The target is a KfrA N-terminal DNA-binding domain-containing protein from Vibrionaceae.

Target sequence: MASQERTDQLIKLVKKAGSVRKAERIINDFKGVAPTKSSIDRALRGSGTDYSVQCIIDDLTNAIAMTNQD

Starting nanobody binder, numbered sequentially along the chain: QVQLVETGGGLVQAGGSLRLSCAASGRTISGYRMAWFRQAPGTEREFVALIKRGGRTNYADSVKGRFVISRDNDKNMAYLQMNSLKSEDTAIYYCGARLSNPNNPDSPERRRVYWGQGTQVTVSS

In silico complex, binder last:
């Protein structure tokens, strides 16, 4: 089970991206692969490991930094 | 479409400085936002700095005040000036580019981030 702190951080990032679908899209735009929508959904519910949730957090943080509007 | 090549990496002592260059070809960078990311062994790629087409910059907290990103659209170059280097800055540094377009069409190719091959920076203590 991932920590509540990591889960809360991911929730904020997905809201910033706009949706789980958009989060998947911008990660894919950023690095050419992305976690599945279902993997992100499970992570948002607190499932998965600290490592797997942190990987999504890092990907989404980086993707948001690169894909924000001017 | 756009190819990016990083240069300027190397070995430097802690407290030293290094300047990375990112040469772009295939397209002019004037319509692109440019960024530097880094990746240390066993970690994910980490944001370092971004410069938007209008010149506005953003930095990771860990490098703020030490690193300066810049661009020269006439030379089709982006740069990262790294000062007061620490051992924690050791990583492969990647230059990235993404087309800046407020009305971006629904095209994957126009949303895609293009990456260079990376340049190694090693900071010895």
């Amino acid at each position: 089970m991932a920590s509540q702190e990591r889960t809360d951080q991911l929730i904020k990032l997905v809201k910033k991206a706009g949706s789980v679908r958009k989060a998947e899209r911008i990660i894919n735009d950023f690095k050419g692969v992305a976690p599945t929508k279902s993997s992100i959904d499970r992570a948002l519910r607190g499932s998965g490991t600290d490592y797997s949730v942190q990987c999504i957090i890092d990907d989404l943080t980086n993707a948001i930094a690169m894909t924000n509007q001017d | 479409q756009v190819q990016l090549v990083e240069t300027g990496g190397g070995l430097v002592q802690a407290g030293g400085s290094l300047r990375l260059s990112c040469a772009a070809s295939g397209r002019t960078i004037s319509g692109y936002r440019m960024a530097w990311f880094r990746q240390a062994p066993g970690t994910e790629r980490e944001f370092v700095a971004l410069i938007k087409r209008g010149g506005r910059t953003n930095y990771a907290d860990s490098v703020k005040g030490r690193f300066v990103i810049s661009r020269d659209n006439d030379k089709n170059m982006a740069y990262l000036q790294m000062n007061s280097l620490k051992s924690e800055d050791t990583a492969i540094y990647y230059c990235g580019a993404r087309l800046s377009n407020p009305n971006n069409p629904d095209s994957p190719e126009r949303r895609r981030v293009y990456w260079g091959q990376g340049t190694q920076v090693t900071v010895s203590s």

All structures, and all judgments of whether a mutation strengthens, weakens or preserves binding, are computed rather than measured.

In round 1, with p.Arg112Asn, the binder's predicted hold on the target loosens sharply. Arg112, in CDR3, only grazes target Asp29, and the variant cannot be placed reliably. So light a contact does not explain the loss, although the arginine may offer a useful charge or support the loop.

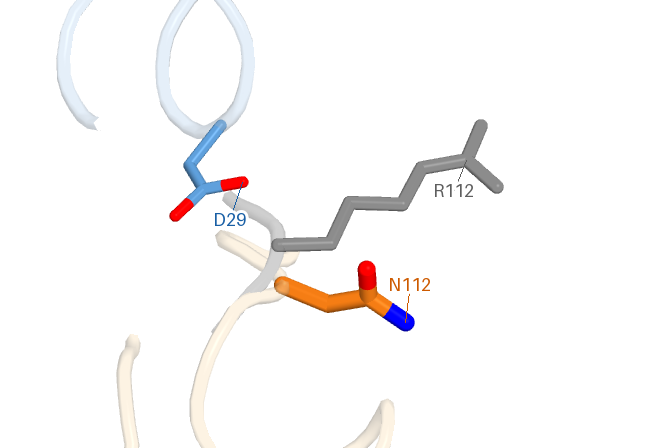
Binder mutation p.Arg112Asn beside target Asp29, with the old side chain in gray, the new one in orange and target residues in blue. Dashes in these pictures mark polar contacts in a single prediction; the description keeps to bonds found in a majority of the models.

Round 2 tests p.Arg111Tyr, and predicted binding goes down steeply. CDR3 Arg111 lies against target Arg25 and Asp29, forming a salt bridge with the latter. With tyrosine, no dependable complex emerges. The salt bridge probably outweighs any repulsion from Arg25, and a neutral ring cannot replace it.

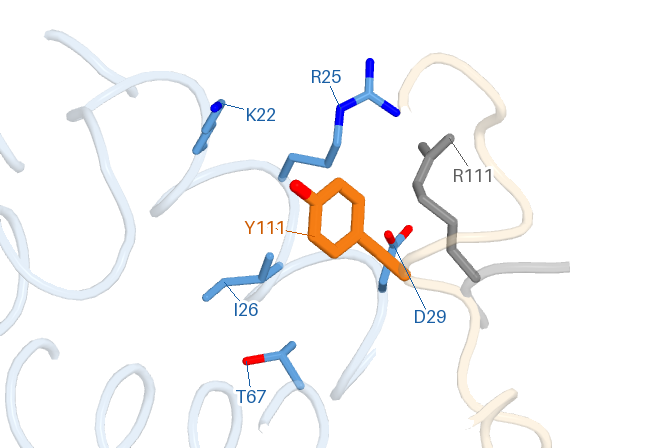
p.Arg111Tyr with target Lys22, Arg25, Ile26, Asp29 and Thr67.

In round 3, p.Arg33Lys/p.Lys52Ile seems to enhance modelled affinity, and the pair enters the baseline. CDR1 Arg33 rests on target Met66, hydrogen-bonds to the backbone of Met66 and Asn68, and forms a salt bridge with Asp70. Lysine keeps only the Met66 packing and the Asn68 bond. In CDR2, Lys52 leans on target Asp70, whereas isoleucine has no stable partner. These thinner contacts do not explain the gain, and the round does not separate the two mutations.

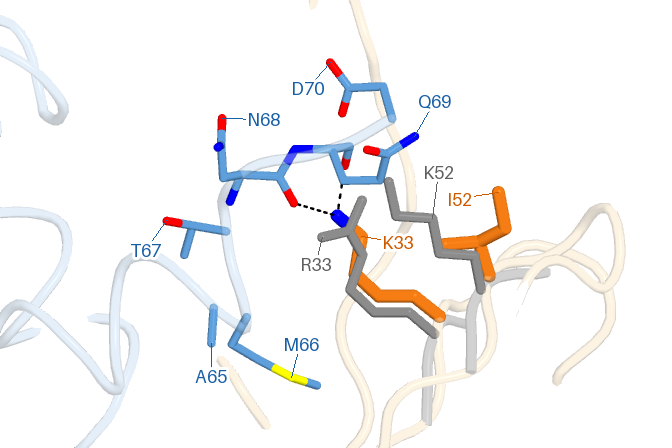
p.Arg33Lys/p.Lys52Ile with target residues Ala65 to Asp70.

In round 4, the predicted grip of the p.Arg56Asn/p.Ala97Trp variant loosens. CDR2 position 56 makes no lasting contact before or after. At CDR3 position 97, tryptophan brushes target Met66 just as alanine does, while binder Arg98 loses its packing against target Thr67. The large ring may displace its neighbour, but either mutation could be responsible.

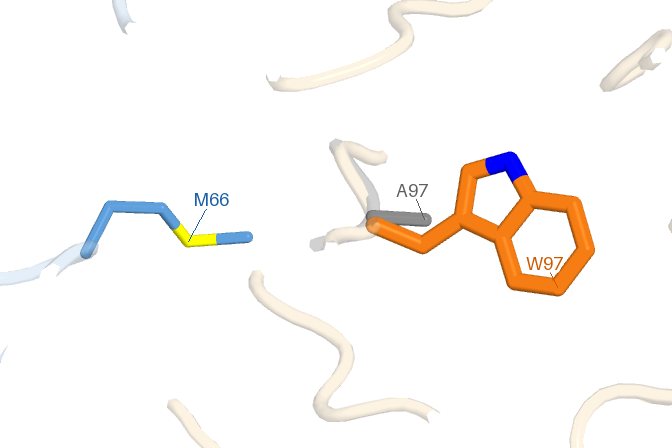
p.Ala97Trp beside target Met66.

For round 5, the bottom line on p.Asn101Tyr is that computed binding is essentially unaffected, so the baseline stands. This CDR3 position trades a glancing contact with target Asp70 for one with Asn68. The hydrogen bond from binder Lys33 moves from the target backbone at Asn68 to Thr67, and the backbone of binder Leu99 bonds to Asn68, apparently an even exchange.

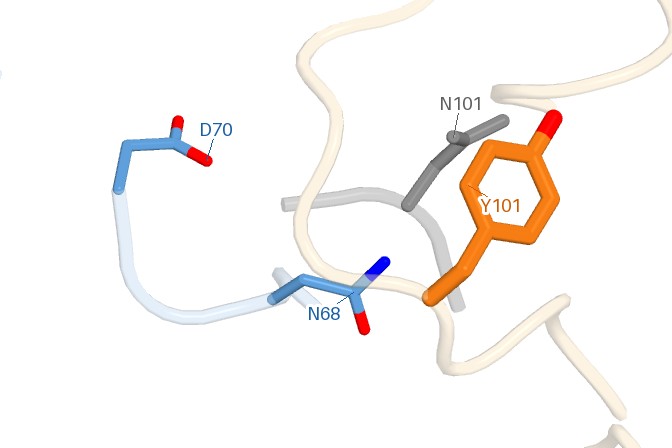
p.Asn101Tyr with target Asn68 and Asp70.

In round 6, p.Arg98Gln appears to help predicted binding and joins the baseline. CDR3 Arg98 sits against target Met66 and Thr67. Glutamine meets these and Asp29 only lightly, and binder Lys33 loses its bond to the Asn68 backbone. The contacts offer no clear reason for the gain, though a shorter, neutral side chain may be easier to accommodate near methionine.

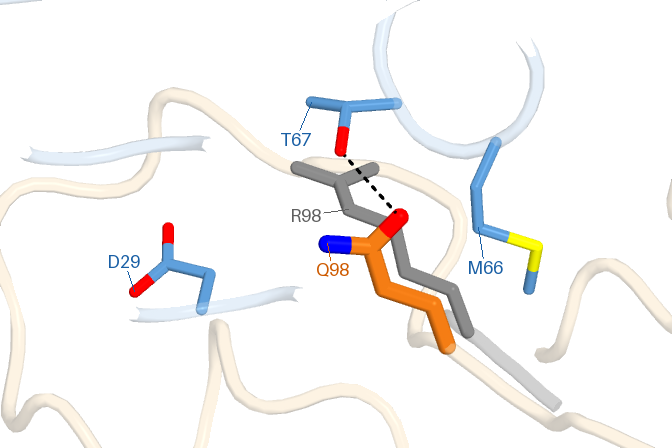
p.Arg98Gln with target Asp29, Met66 and Thr67.

With p.Ile52Lys in round 7, the modelled hold is about unchanged, and isoleucine stays. Ile52 now skims target Asp70, while the restored lysine lies against Gln69 and hydrogen-bonds to its backbone. Binder Leu50 also gains packing with target Met66. The indifference to this reversal suggests that Lys33 drove the round 3 gain, although the background now includes Gln98.

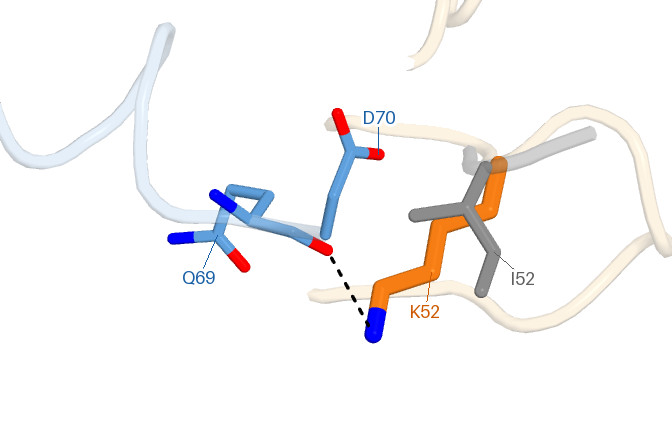
p.Ile52Lys with target Gln69 and Asp70.

Round 8 introduces p.Gln98Glu/p.Asn103Glu, and predicted binding falls markedly. In the baseline, Gln98 is close to target Asp29, Met66 and Thr67, and CDR3 Asn103 hydrogen-bonds to target Arg25. The variant's position on the target is uncertain. Two added negative charges may suit a surface bearing Asp29 and Asp70 poorly, but their effects are not separated here.

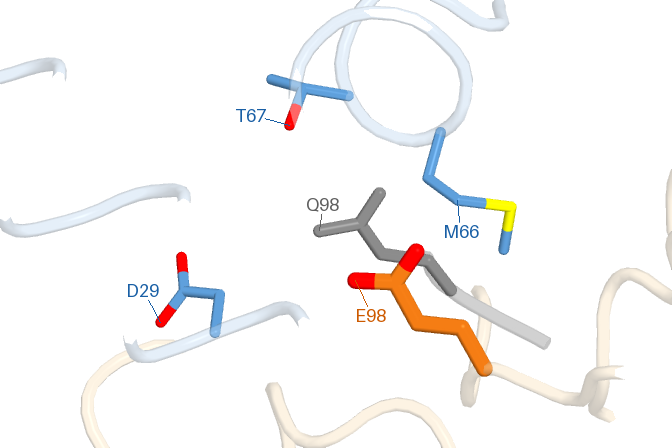
p.Gln98Glu with target Asp29, Met66 and Thr67.

In round 9, p.Asn103Ser seems to leave computed affinity intact and is not retained. The shorter serine gives up the hydrogen bond to target Arg25, while binder Lys33 gains packing and a salt bridge with target Asp70. The Arg25 bond appears dispensable, or at least replaceable.

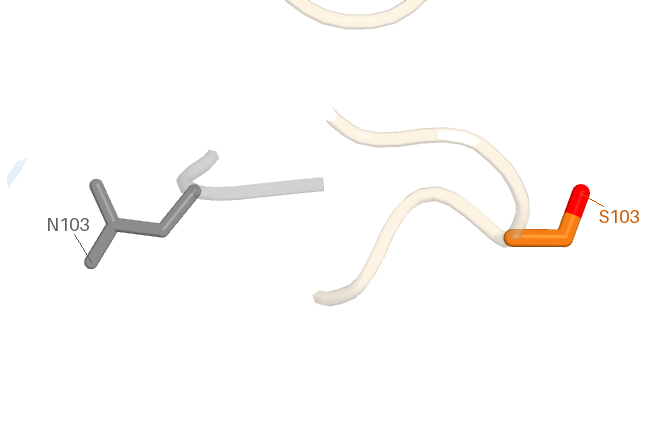
p.Asn103Ser, with the earlier binder superposed on the new pose and no target residue near enough to be drawn.

In round 10, the predicted grip of the p.Arg56Ile variant neither tightens nor loosens, and arginine stays. A faint contact with target Gln69 disappears, while binder Lys33 pairs with target Asp70 and binder Gln98 settles against Thr67. Position 56 seems not to need its charge, which casts some suspicion on Trp97 in round 4.

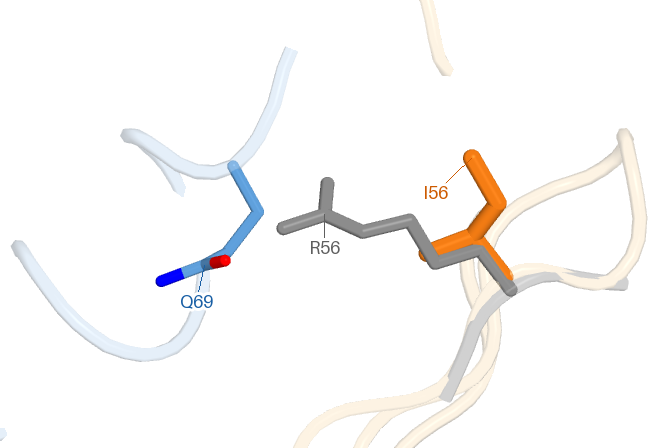
p.Arg56Ile beside target Gln69.

For round 11, the result of p.Ile52Leu/p.Arg112Ile is much poorer predicted binding. The light contact at position 52 shifts from target Asp70 to Gln69, position 112 still grazes Asp29, and binder Lys33 gains the Asp70 salt bridge. None of this accounts for the drop. Loss of Arg112 is the likelier cause, given round 1, but the leucine is not tested alone.

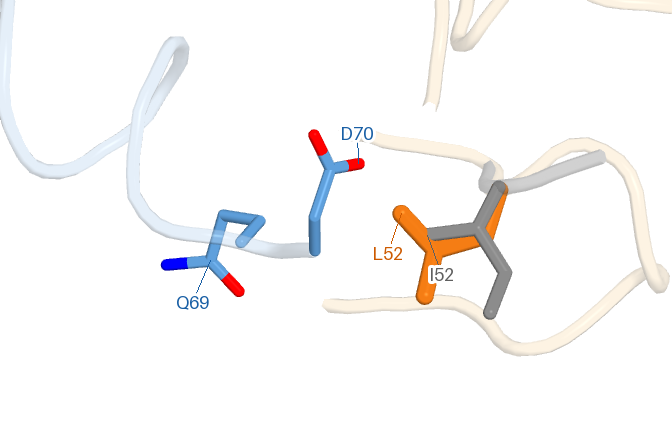
p.Ile52Leu with target Gln69 and Asp70.

In round 12, p.Asn58Lys appears not to matter for modelled binding and is left out. In CDR2, the longer lysine lies against target Gln69, which asparagine scarcely reaches, and binder Lys33 again pairs with Asp70. Extra contact with this possibly mobile end of the target seems to be worth little.

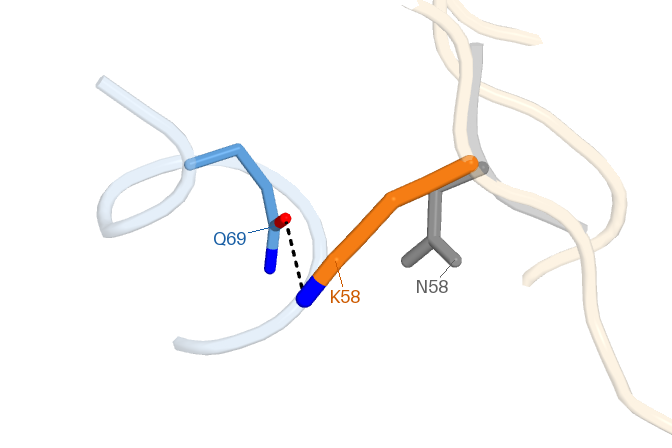
p.Asn58Lys beside target Gln69.

With p.Ser100Tyr in round 13, the predicted hold stays much the same, and so does the baseline. CDR3 Ser100 brushes target Asp70, whereas tyrosine finds no steady partner. Binder Leu50 gains packing with target Met66. The ring is presumably tolerated because it stays clear of the interface.

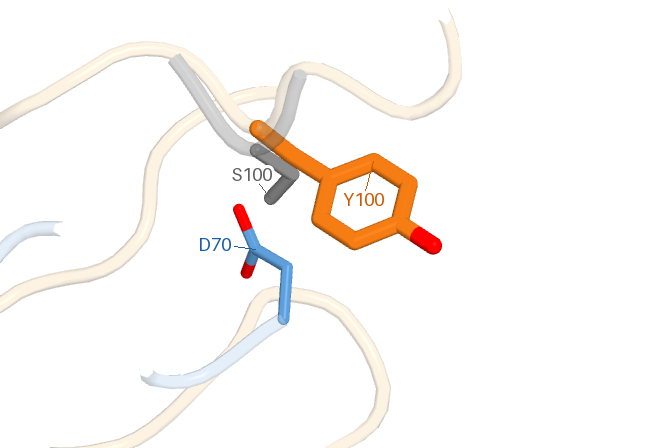
p.Ser100Tyr beside target Asp70.

Round 14 brings p.Gly96Gln/p.Pro102Asn, and computed binding goes down heavily. Both sites are in CDR3, where Gly96 lightly meets target Met66 and Pro102 skims Thr67 and Asp70. The variant yields no trustworthy binding mode. A side chain at 96 could crowd Met66, and removing proline could slacken the loop, so either may contribute.

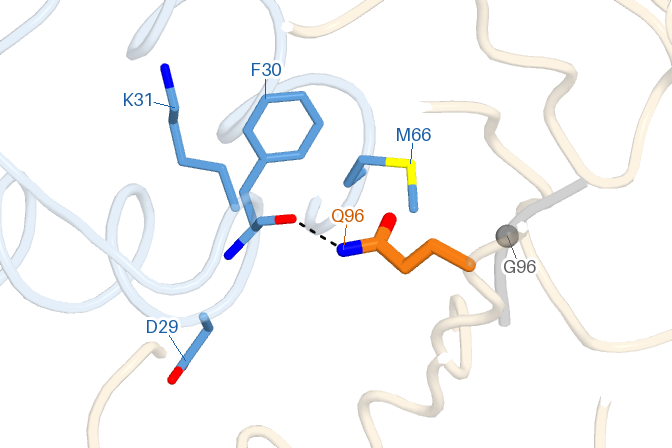
p.Gly96Gln with target Asp29, Phe30, Lys31 and Met66.

In round 15, p.Leu50Tyr seems to diminish predicted affinity. CDR2 Leu50 rests against target Gln69, while tyrosine makes only marginal contact with Ala65 and Gln69. A new salt bridge from binder Arg56 to target Asp70 does not compensate. The rigid ring may be too large for the target to settle beside it.

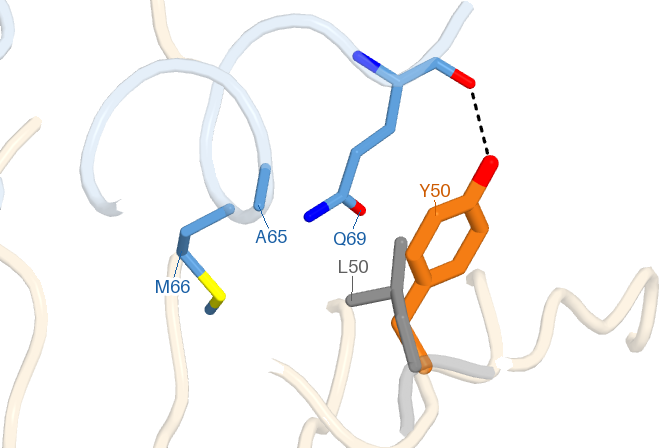
p.Leu50Tyr with target Ala65, Met66 and Gln69.

In round 16, the modelled grip of the p.Asn58Lys/p.Ala97Leu variant loosens. Lys58 has no lasting target contact this time, and Leu97, like alanine, only brushes target Met66. Because p.Asn58Lys alone is neutral on the same baseline, the leucine is the probable cause. Together with round 4, this suggests that position 97 has little room for bulk.

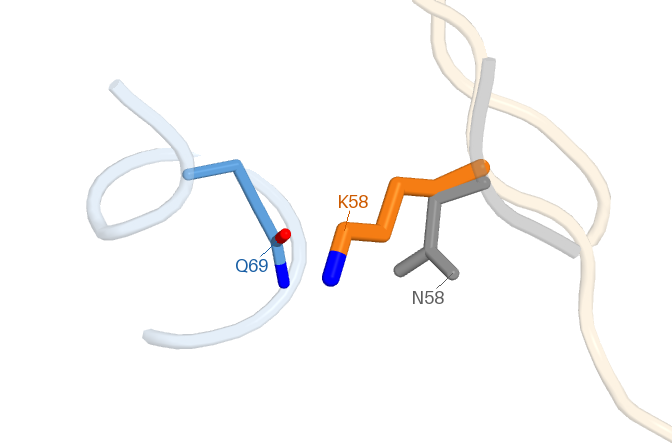
p.Asn58Lys beside target Gln69.

For round 17, the bottom line on p.Leu50Gly is improved predicted binding, and it enters the baseline. Glycine retains only a trace of leucine's contact with target Gln69, but the backbone of neighbouring binder Ile51 now hydrogen-bonds to that residue. Binder Lys33 trades its bond to the target's Met66 backbone for packing and a salt bridge with Asp70. That bridge also arises in rounds without a gain, so the benefit more plausibly comes from making room for the target's tail, consistent with the cost of tyrosine.

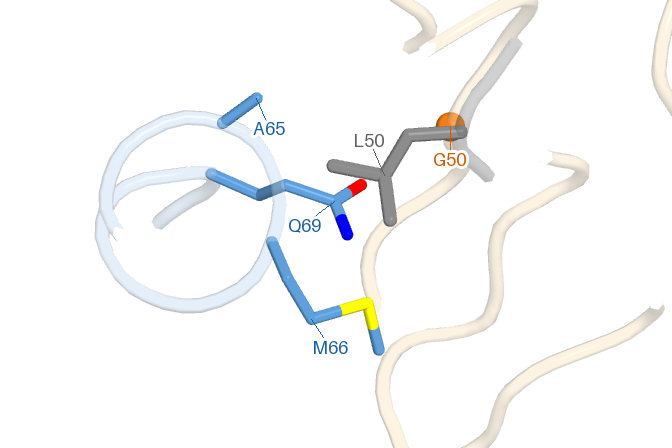
p.Leu50Gly with target Ala65, Met66 and Gln69.

In round 18, p.Gln98Glu appears to hurt computed binding severely. Glutamine sits lightly against target Asp29, Met66 and Thr67, and with glutamate the complex is no longer modelled with confidence. The two side chains are nearly the same size, so repulsion from Asp29 or burial of a charge near Met66 is the likely cause. This mutation could also suffice to explain round 8.

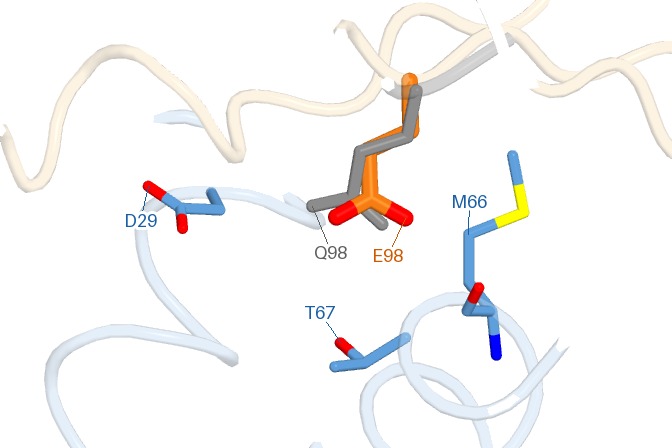
p.Gln98Glu with target Asp29, Met66 and Thr67.

With p.Val113Phe in round 19, the predicted hold loosens drastically. CDR3 Val113 nestles against target Asp29, Phe30 and Met66 and shares a backbone-to-backbone hydrogen bond with Asp29. The phenylalanine variant has no reliable placement. Its ring probably overfills a snug site and disrupts that bond.

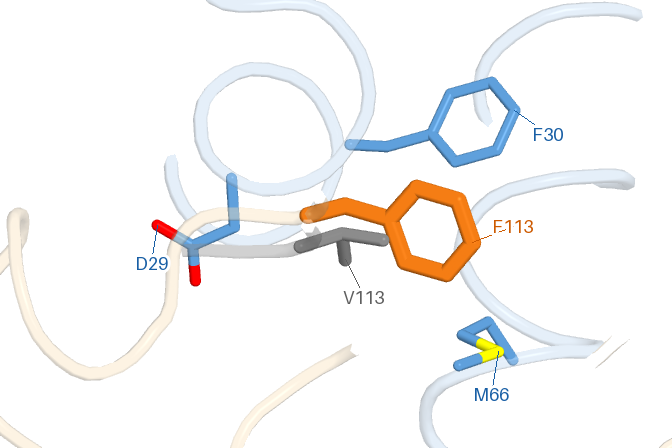
p.Val113Phe with target Asp29, Phe30 and Met66.

The best design is the round 17 baseline, p.Arg33Lys/p.Leu50Gly/p.Lys52Ile/p.Arg98Gln, which has a confidently modelled interface and is predicted to bind far better than the starting nanobody.

Final sequence: QVQLVETGGGLVQAGGSLRLSCAASGRTISGYKMAWFRQAPGTEREFVAGIIRGGRTNYADSVKGRFVISRDNDKNMAYLQMNSLKSEDTAIYYCGAQLSNPNNPDSPERRRVYWGQGTQVTVSS

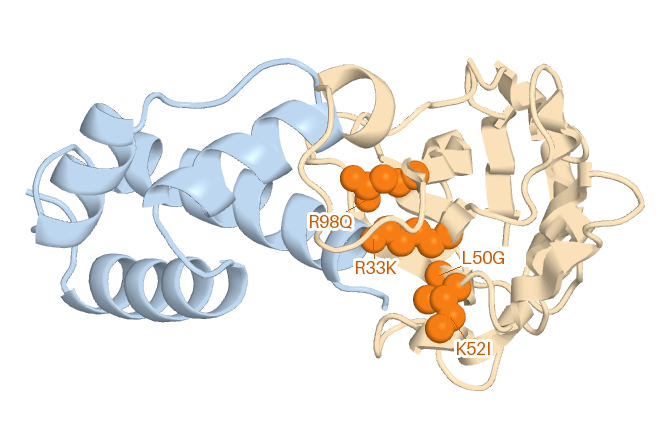
The whole final complex, with the target in pale blue, the binder in pale orange and side chains that differ from the start as orange spheres.

The predictions favor a binder that covers the target's helical Phe30 and Met66 with closely fitting hydrophobic side chains. Binder Ala35, Phe37, Val113 and Trp115 do this, while Phe47 meets target Ala65 and the Arg45 backbone bonds to target Asn62. Of these binder residues, only Val113 is probed by mutation. Beside this patch, target Asp29 is best served by binder Arg111, with Arg112 kept next to it. At the target's Gln69–Asp70 tail, the models favor lysine at binder position 33 and open space at position 50. Position 98 does best with neutral glutamine, and positions 52, 56, 58, 100, 101 and 103 tolerate the single substitutions tried. The changes to avoid, on these predictions, are negative charge at 98, loss of Arg111 or Arg112, added bulk at 50, 113 and probably 97, and replacing Gly96 and Pro102 together.